# Shaping a minibinder for methylmalonyl-CoA epimerase

A glutamate projects from a helix of methylmalonyl-CoA epimerase, from Pseudomonadota, among small and oily side chains. A 94-residue minibinder lies against this surface. All structures and outcomes here are a model's predictions, not laboratory measurements.

Target: MTKKQRQGQTITQNAHVVVDIHEAMERWMKVMGIGPFFFMEKIELVDIIYRSEPSHLEVVAALAFAGDLQIELIEQKSTEQSIYRDVVPEGKEGFHHINIYPDDFESEIERYTNLGYPIAMTGKVAGSGMRFCFIDTRSVYNCMLELVDNVAGSEMWAAHRQISNEWDGVTDPVRPISL

Starting binder: GERERRELRRRFLERLRELLEQMQELAERAQRRRRRGDDDEDARDRLRRQFRRAIRGVLIVLIKMKYAGLMSPESDGLKERMMELVDQFEAAMR

Co-folded model of the target and the binder:
Amino acid sequence: MTKKQRQGQTITQNAHVVVDIHEAMERWMKVMGIGPFFFMEKIELVDIIYRSEPSHLEVVAALAFAGDLQIELIEQKSTEQSIYRDVVPEGKEGFHHINIYPDDFESEIERYTNLGYPIAMTGKVAGSGMRFCFIDTRSVYNCMLELVDNVAGSEMWAAHRQISNEWDGVTDPVRPISL
Amino acid sequence: GERERRELRRRFLERLRELLEQMQELAERAQRRRRRGDDDEDARDRLRRQFRRAIRGVLIVLIKMKYAGLMSPESDGLKERMMELVDQFEAAMR
Repeated sequence: MTKKQRQGQTITQNAHVVVDIHEAMERWMKVMGIGPFFFMEKIELVDIIYRSEPSHLEVVAALAFAGDLQIELIEQKSTEQSIYRDVVPEGKEGFHHINIYPDDFESEIERYTNLGYPIAMTGKVAGSGMRFCFIDTRSVYNCMLELVDNVAGSEMWAAHRQISNEWDGVTDPVRPISL
Repeated sequence: GERERRELRRRFLERLRELLEQMQELAERAQRRRRRGDDDEDARDRLRRQFRRAIRGVLIVLIKMKYAGLMSPESDGLKERMMELVDQFEAAMR
């Protein structure tokens, strides 16, 4: 059988777990030269299921664009075990996941589980209703895979990317946003 | 100064209204296609892409207004109108 390259699959994000999100934003701006960072001070996550059990997760996050690629920095504020702690121990920093907006959210989840890669966490962002699913792909990709089902959310980030492209490199390098 | 800020706010609001008119037309086209039972997949995909581009345009203007300190009750109302049109469009596309 001849395999066909899948169309429409774009890795949109590389995400890193950090210890102090304000320090991390400054470090990435200074060393990589990207910005502004869009800082999400409060993200209300609901319906969290972590490895088949209801759970609680509180994070802060910041996002900047390296060209078309999102660089996301995540600091977990809650103390419970999570998909972040599955990869990066508390007190450490590290690369955590890649992100895709699949054409069919449920079908792509099923495809990965049929290949033997289990669901590690699912949930929603309360305000937007954005659904997300983390697949434990560490055995094949050395990182988690996040799938997101939110057309409006992808346009919101596309809008922020365009704003970022117009940035003067100096003014308001950290910009609070709400989801 | 203050005159420049008033003029900039006015131009942003004008742009928002133009984009919302585009979104309204696209939503109405979606409703007409639904009522006709039109199942042309390519036409449906083009309509969805056009609507998404209009959403992005509105969001860019709103983000620029927010960071410039130019948001107002009027721009808040236009944001709400965008959200209503998104709901309307998605219902028509089901």

That glutamate is the target's E155, and the binder's second helix runs past it. Each mutant is made from the reference, the best design so far, and compared with it. Substitutions are always in the binder.

## Mutant 1

What do R to N at position 56, L to W at position 59 and I to H at position 63 do together? R56 forms a salt bridge with the target's E155, L59 rests on E155 and M156, and I63 meets H160 and I163.

Result: Computed binding goes down sharply, and the model cannot place the binder reliably. Lost charge, extra bulk or added polarity could each be responsible.

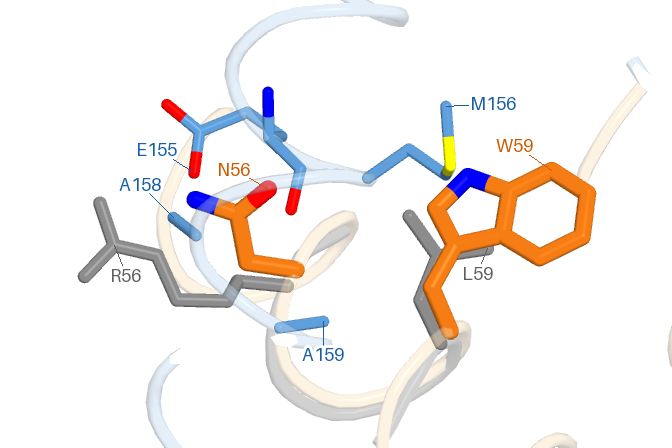
R to N at position 56 and L to W at position 59, overlaid on the reference pose near E155 and M156, with old side chains gray, new ones orange and target residues blue. Dashes in these pictures mark polar contacts in a single prediction; the text goes by what most predictions agree on, which may be fewer bonds.

## Mutant 2

What follows from M to Y at position 83? M83, in the binder's third helix, makes no consistent contact with the target.

Result: Predicted affinity is about level, so the reference stays. Y83 reaches the target's A152 and the binder's R52 pairs with the target's D103, without evident benefit.

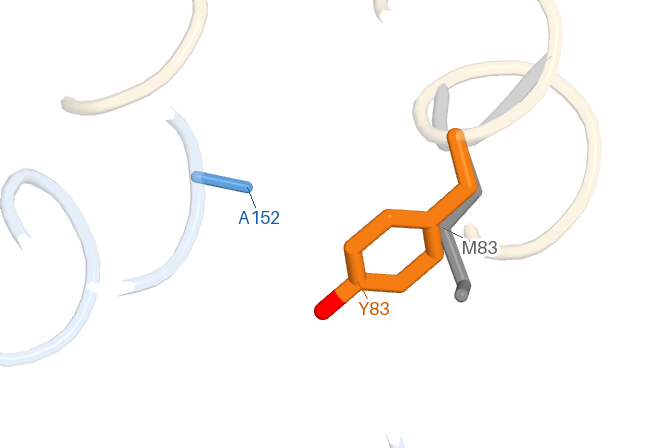
M to Y at position 83 near target A152, with the old binder overlaid on the new pose.

## Mutant 3

How does the binder take R to A at position 56, I to F at position 63 and K to M at position 64? R56 pairs with the target's E155, I63 touches H160 and I163, and K64 lies along I163 and pairs with E166.

Result: The mutant scores far below the reference, and its placement is uncertain. Two salt bridges become impossible, though crowding by F63 may also contribute.

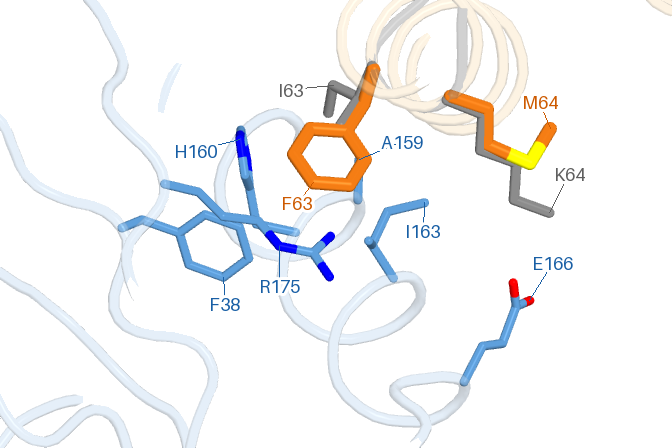
I to F at position 63 and K to M at position 64, overlaid on the reference pose near target H160, I163 and E166.

## Mutant 4

What is the effect of I to Y at position 60? I60 sits against the target's A159 and Q162.

Result: Predicted affinity falls steeply, with no dependable docking. A tyrosine ring is probably too large where the helices approach so closely.

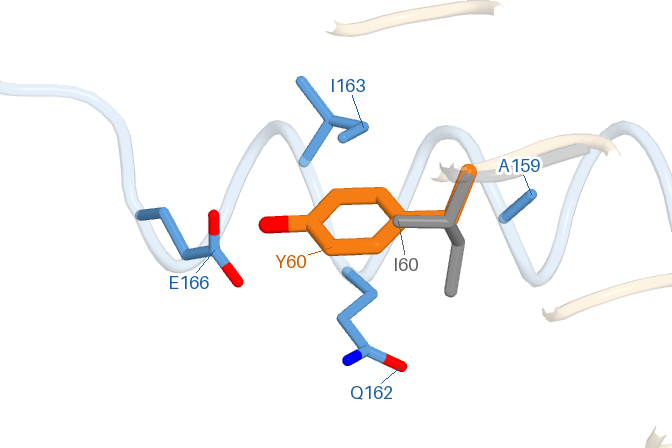
I to Y at position 60, overlaid on the reference pose near target A159 and Q162.

## Mutant 5

What about R to Y at position 56, I to L at position 63 and K to F at position 64? The original residues meet the target's E155, H160 and E166, respectively, among others.

Result: The combination is predicted to be very damaging, and no clear binding mode emerges. Aromatic rings cannot replace the two charge pairs, but no single substitution can be blamed.

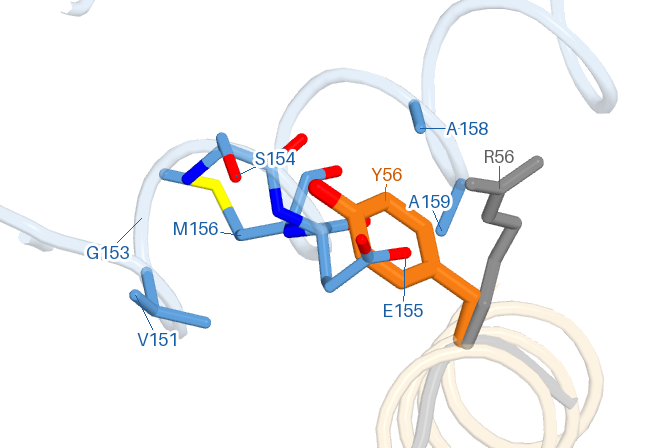
R to Y at position 56, overlaid on the reference pose near target E155, A158 and A159.

## Mutant 6

How does I to E at position 60 fare? The isoleucine gives the target's A159 and Q162 a nonpolar partner.

Result: It is far inferior by the score, leaving the pose unresolved. Burying a carboxylate against alanine is likely costly. Together with tyrosine, this suggests a need for a compact, nonpolar residue.

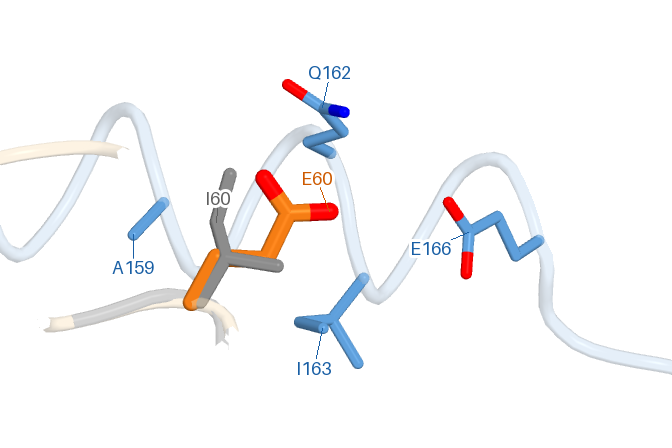
I to E at position 60, overlaid on the reference pose near target A159 and Q162.

## Mutant 7

What comes of I to L at position 55? I55 only grazes the target's E155.

Result: Computed binding goes up, and this mutant becomes the reference. L55 settles against E155. Leucine branches farther from the backbone and favors helices, which may improve the fit.

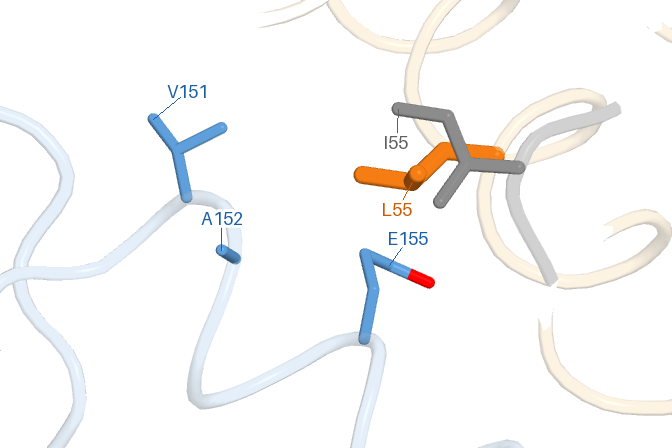
I to L at position 55, beside target V151, A152 and E155.

## Mutant 8

What happens with L to Q at position 59? L59 covers the target's E155 and M156.

Result: The mutant scores well below the reference and cannot be positioned with confidence. A polar amide probably suits the methionine surface poorly.

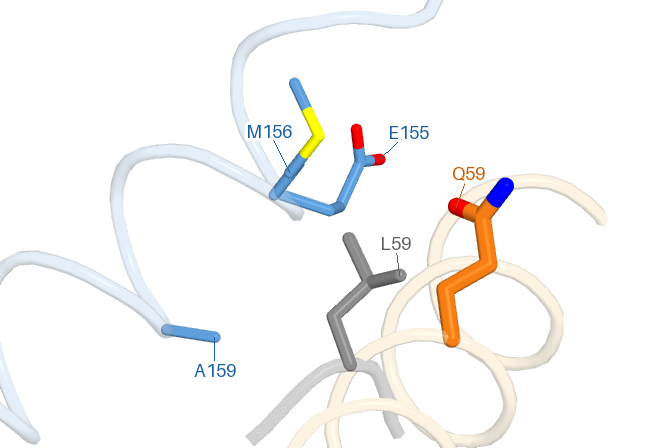
L to Q at position 59, near target E155, M156 and A159.

## Mutant 9

What happens with L to F at position 59? The leucine's neighbors on the target are again E155 and M156.

Result: Predicted affinity rises, and F59 is carried forward. The ring keeps both contacts and adds A152, plausibly filling more nonpolar space. The binder's R52 gains a hydrogen bond to S154 and a salt bridge with E155, and its V86 reaches A152, although K64 loses its pairing with E166.

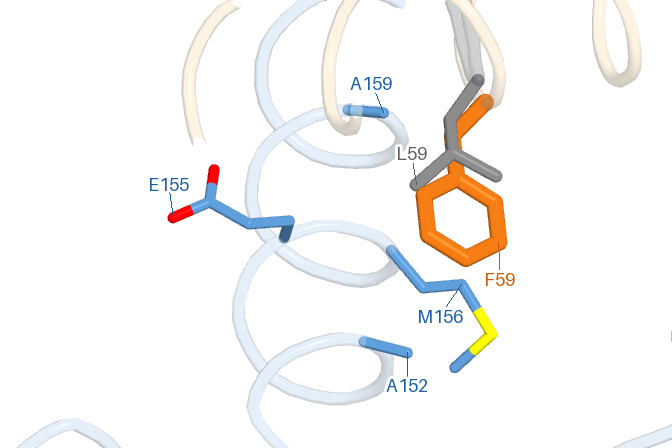
L to F at position 59, beside target A152, E155 and M156.

## Mutant 10

How does K to P at position 64 affect the design? K64 now simply leans on the target's I163.

Result: Computed binding goes down heavily, and the docking becomes unreliable. Proline lacks a backbone NH and probably distorts the contact helix.

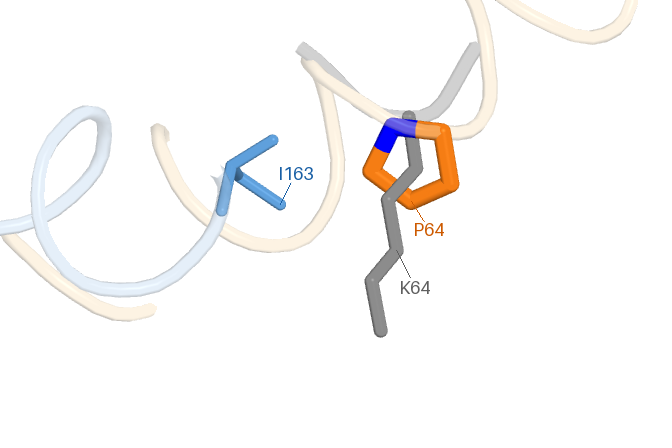
K to P at position 64, overlaid on the reference pose near target I163.

## Mutant 11

What do R to Q at position 56, F to G at position 59 and K to R at position 66 yield? R56 pairs with the target's E155, F59 spans A152, E155 and M156, and K66 hydrogen-bonds to the backbone of P176.

Result: By the score, this mutant is greatly inferior, with no trustworthy pose. Losing the ring and the salt bridge seems likelier to matter than the conservative change at 66, but they are not tested separately.

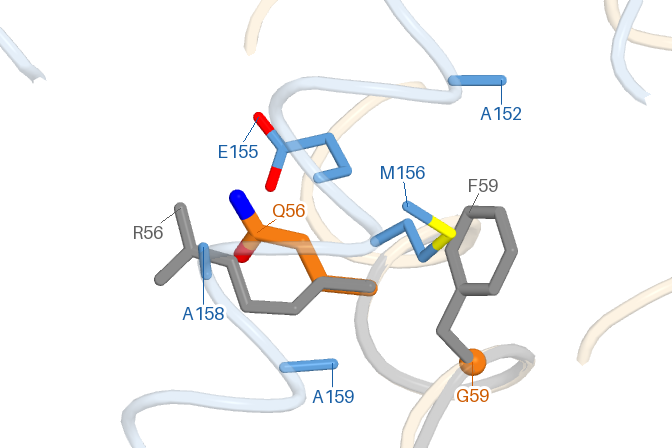
R to Q at position 56 and F to G at position 59, overlaid on the reference pose near target A152, E155 and M156.

## Mutant 12

What does I to V at position 60 change? I60 still touches the target's A159 and Q162.

Result: The substitution is predicted to be tolerated, with no real gain, and is not kept. Valine, also compact and nonpolar, retains both contacts. Elsewhere, the binder's R52 lets go of S154 and its V86 leaves A152.

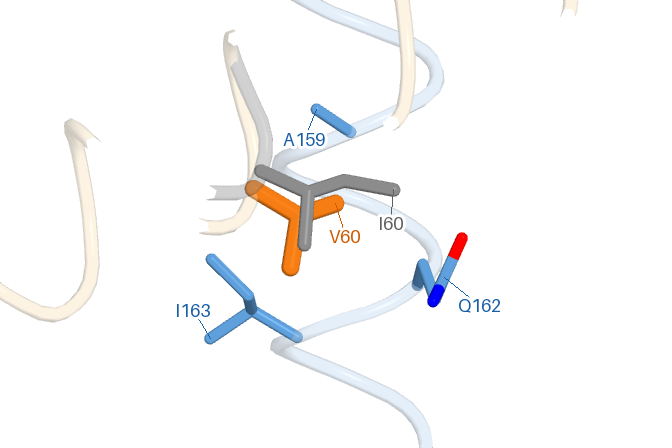
I to V at position 60, beside target A159, Q162 and I163.

## Mutant 13

How does L to A at position 55 turn out? L55 now lies against the target's A152 and E155.

Result: Predicted affinity falls markedly, and the binder finds no well-defined position. Alanine also favors helices, so leucine's value probably lies in its reach.

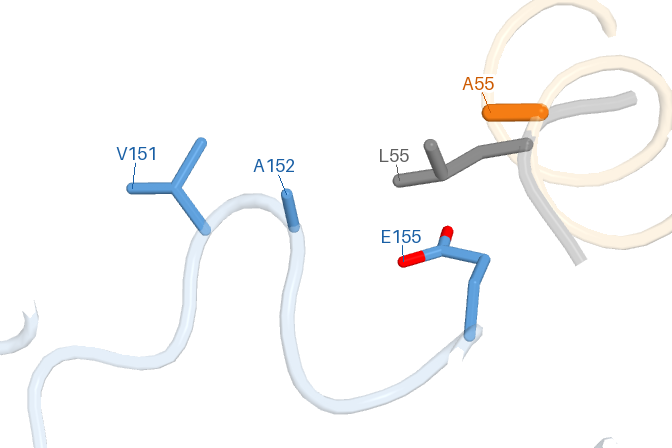
L to A at position 55, near target V151, A152 and E155.

## Mutant 14

What of I to V at position 60, Y to V at position 67 and M to R at position 83? I60 meets the target's A159 and Q162, Y67 meets F38 and R175, and M83 has no lasting partner.

Result: The set is predicted to be severely damaging, and the pose is in doubt. Since V60 alone is tolerated, suspicion falls on the lost ring at 67 or the new charge at 83.

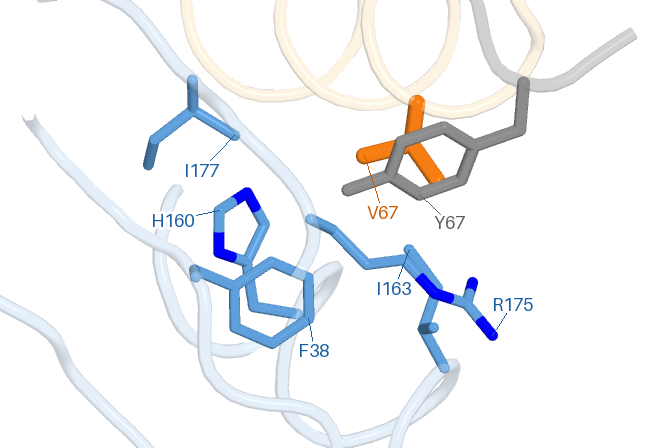
Y to V at position 67, near target F38, I163 and R175.

## Mutant 15

What follows from R to E at position 52, F to N at position 59 and E to K at position 90? R52 bonds with the target's S154 and E155, F59 covers A152, E155 and M156, and E90 touches V151.

Result: This mutant scores far below the reference, without a credible docked structure. E52 may repel E155, and N59 gives up nonpolar surface, but their shares are unknown.

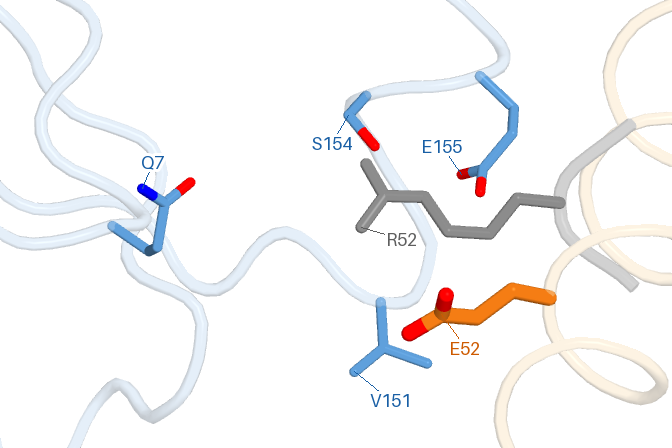
R to E at position 52, near target V151, S154 and E155.

## Mutant 16

What do R to D at position 36, K to Q at position 66 and M to Y at position 83 bring? K66 hydrogen-bonds to the backbone of the target's P176, while R36, in the first helix, and M83 have no regular target contacts.

Result: The combination is predicted to be advantageous and becomes the reference. Q66 lies against I177 and hydrogen-bonds to S178, including its backbone. Y83 touches S128 and A152, and D36 stays clear of the target. Glutamine's ability to donate and accept hydrogen bonds may help, but it is not tested alone, and Y83 by itself made little difference in the starting binder.

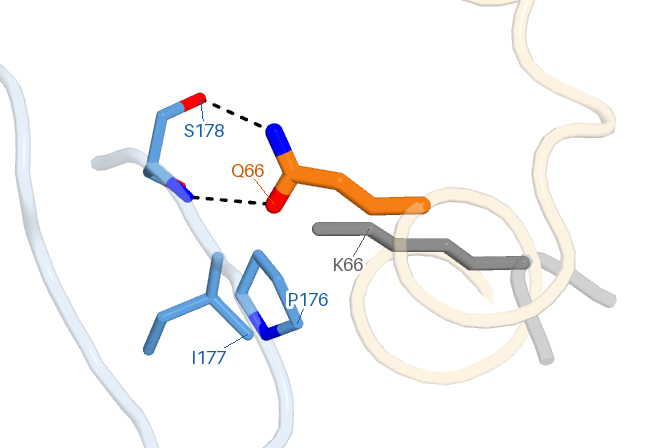
K to Q at position 66, beside target P176, I177 and S178.

## Mutant 17

How do Q to R at position 50, R to K at position 53 and I to V at position 60 fare? Q50 and R53 do not consistently reach the target, while I60 touches its A159, Q162 and I163.

Result: Computed binding goes down a long way. R50 and K53 still lack partners, and V60 now touches E155 instead, suggesting a shifted binder. The binder's R56 stops lying against E155, and its I63 leaves I163. These contacts do not reveal which substitution causes the shift.

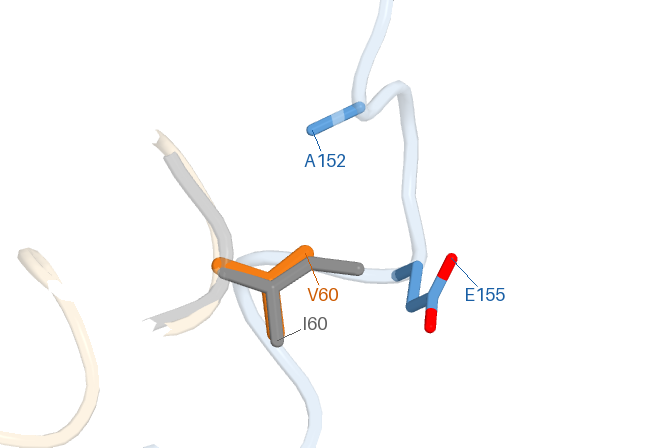
I to V at position 60 near target A152 and E155, with the old binder overlaid on the new pose.

## What does this target want from a binder?

The best design is mutant 16, carrying D36, L55, F59, Q66 and Y83. Its predicted affinity is far above that of the start, and its interface is confidently modelled.

Final binder: GERERRELRRRFLERLRELLEQMQELAERAQRRRRDGDDDEDARDRLRRQFRRALRGVFIVLIKMQYAGLMSPESDGLKERMYELVDQFEAAMR

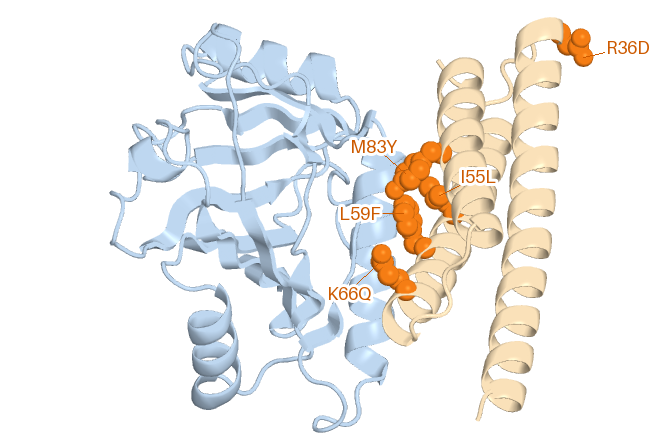
The final complex, with the target pale blue, the binder pale orange and side chains that differ from the start as orange spheres.

The predictions favor a nonpolar strip on the binder's second helix. The clearest evidence is for leucine at 55, against the target's V151 and E155, and phenylalanine at 59, across A152, E155 and M156. Position 60 suits a compact aliphatic residue facing A159, with isoleucine the safer choice.

Other preferences rest on modelled contacts and combined substitutions. The binder's R52 and R56 pair with the target's E155, and K64 again pairs with E166. I63 covers H160 and I163, Y67 leans on R175, Q66 bonds to S178, and Y83 reaches S128 and A152.

The predictions argue against trimming 55 to alanine, a polar residue at 59, bulk or negative charge at 60, and proline at 64. Every mutant that replaces R52 or R56 also fares badly, though always alongside other substitutions.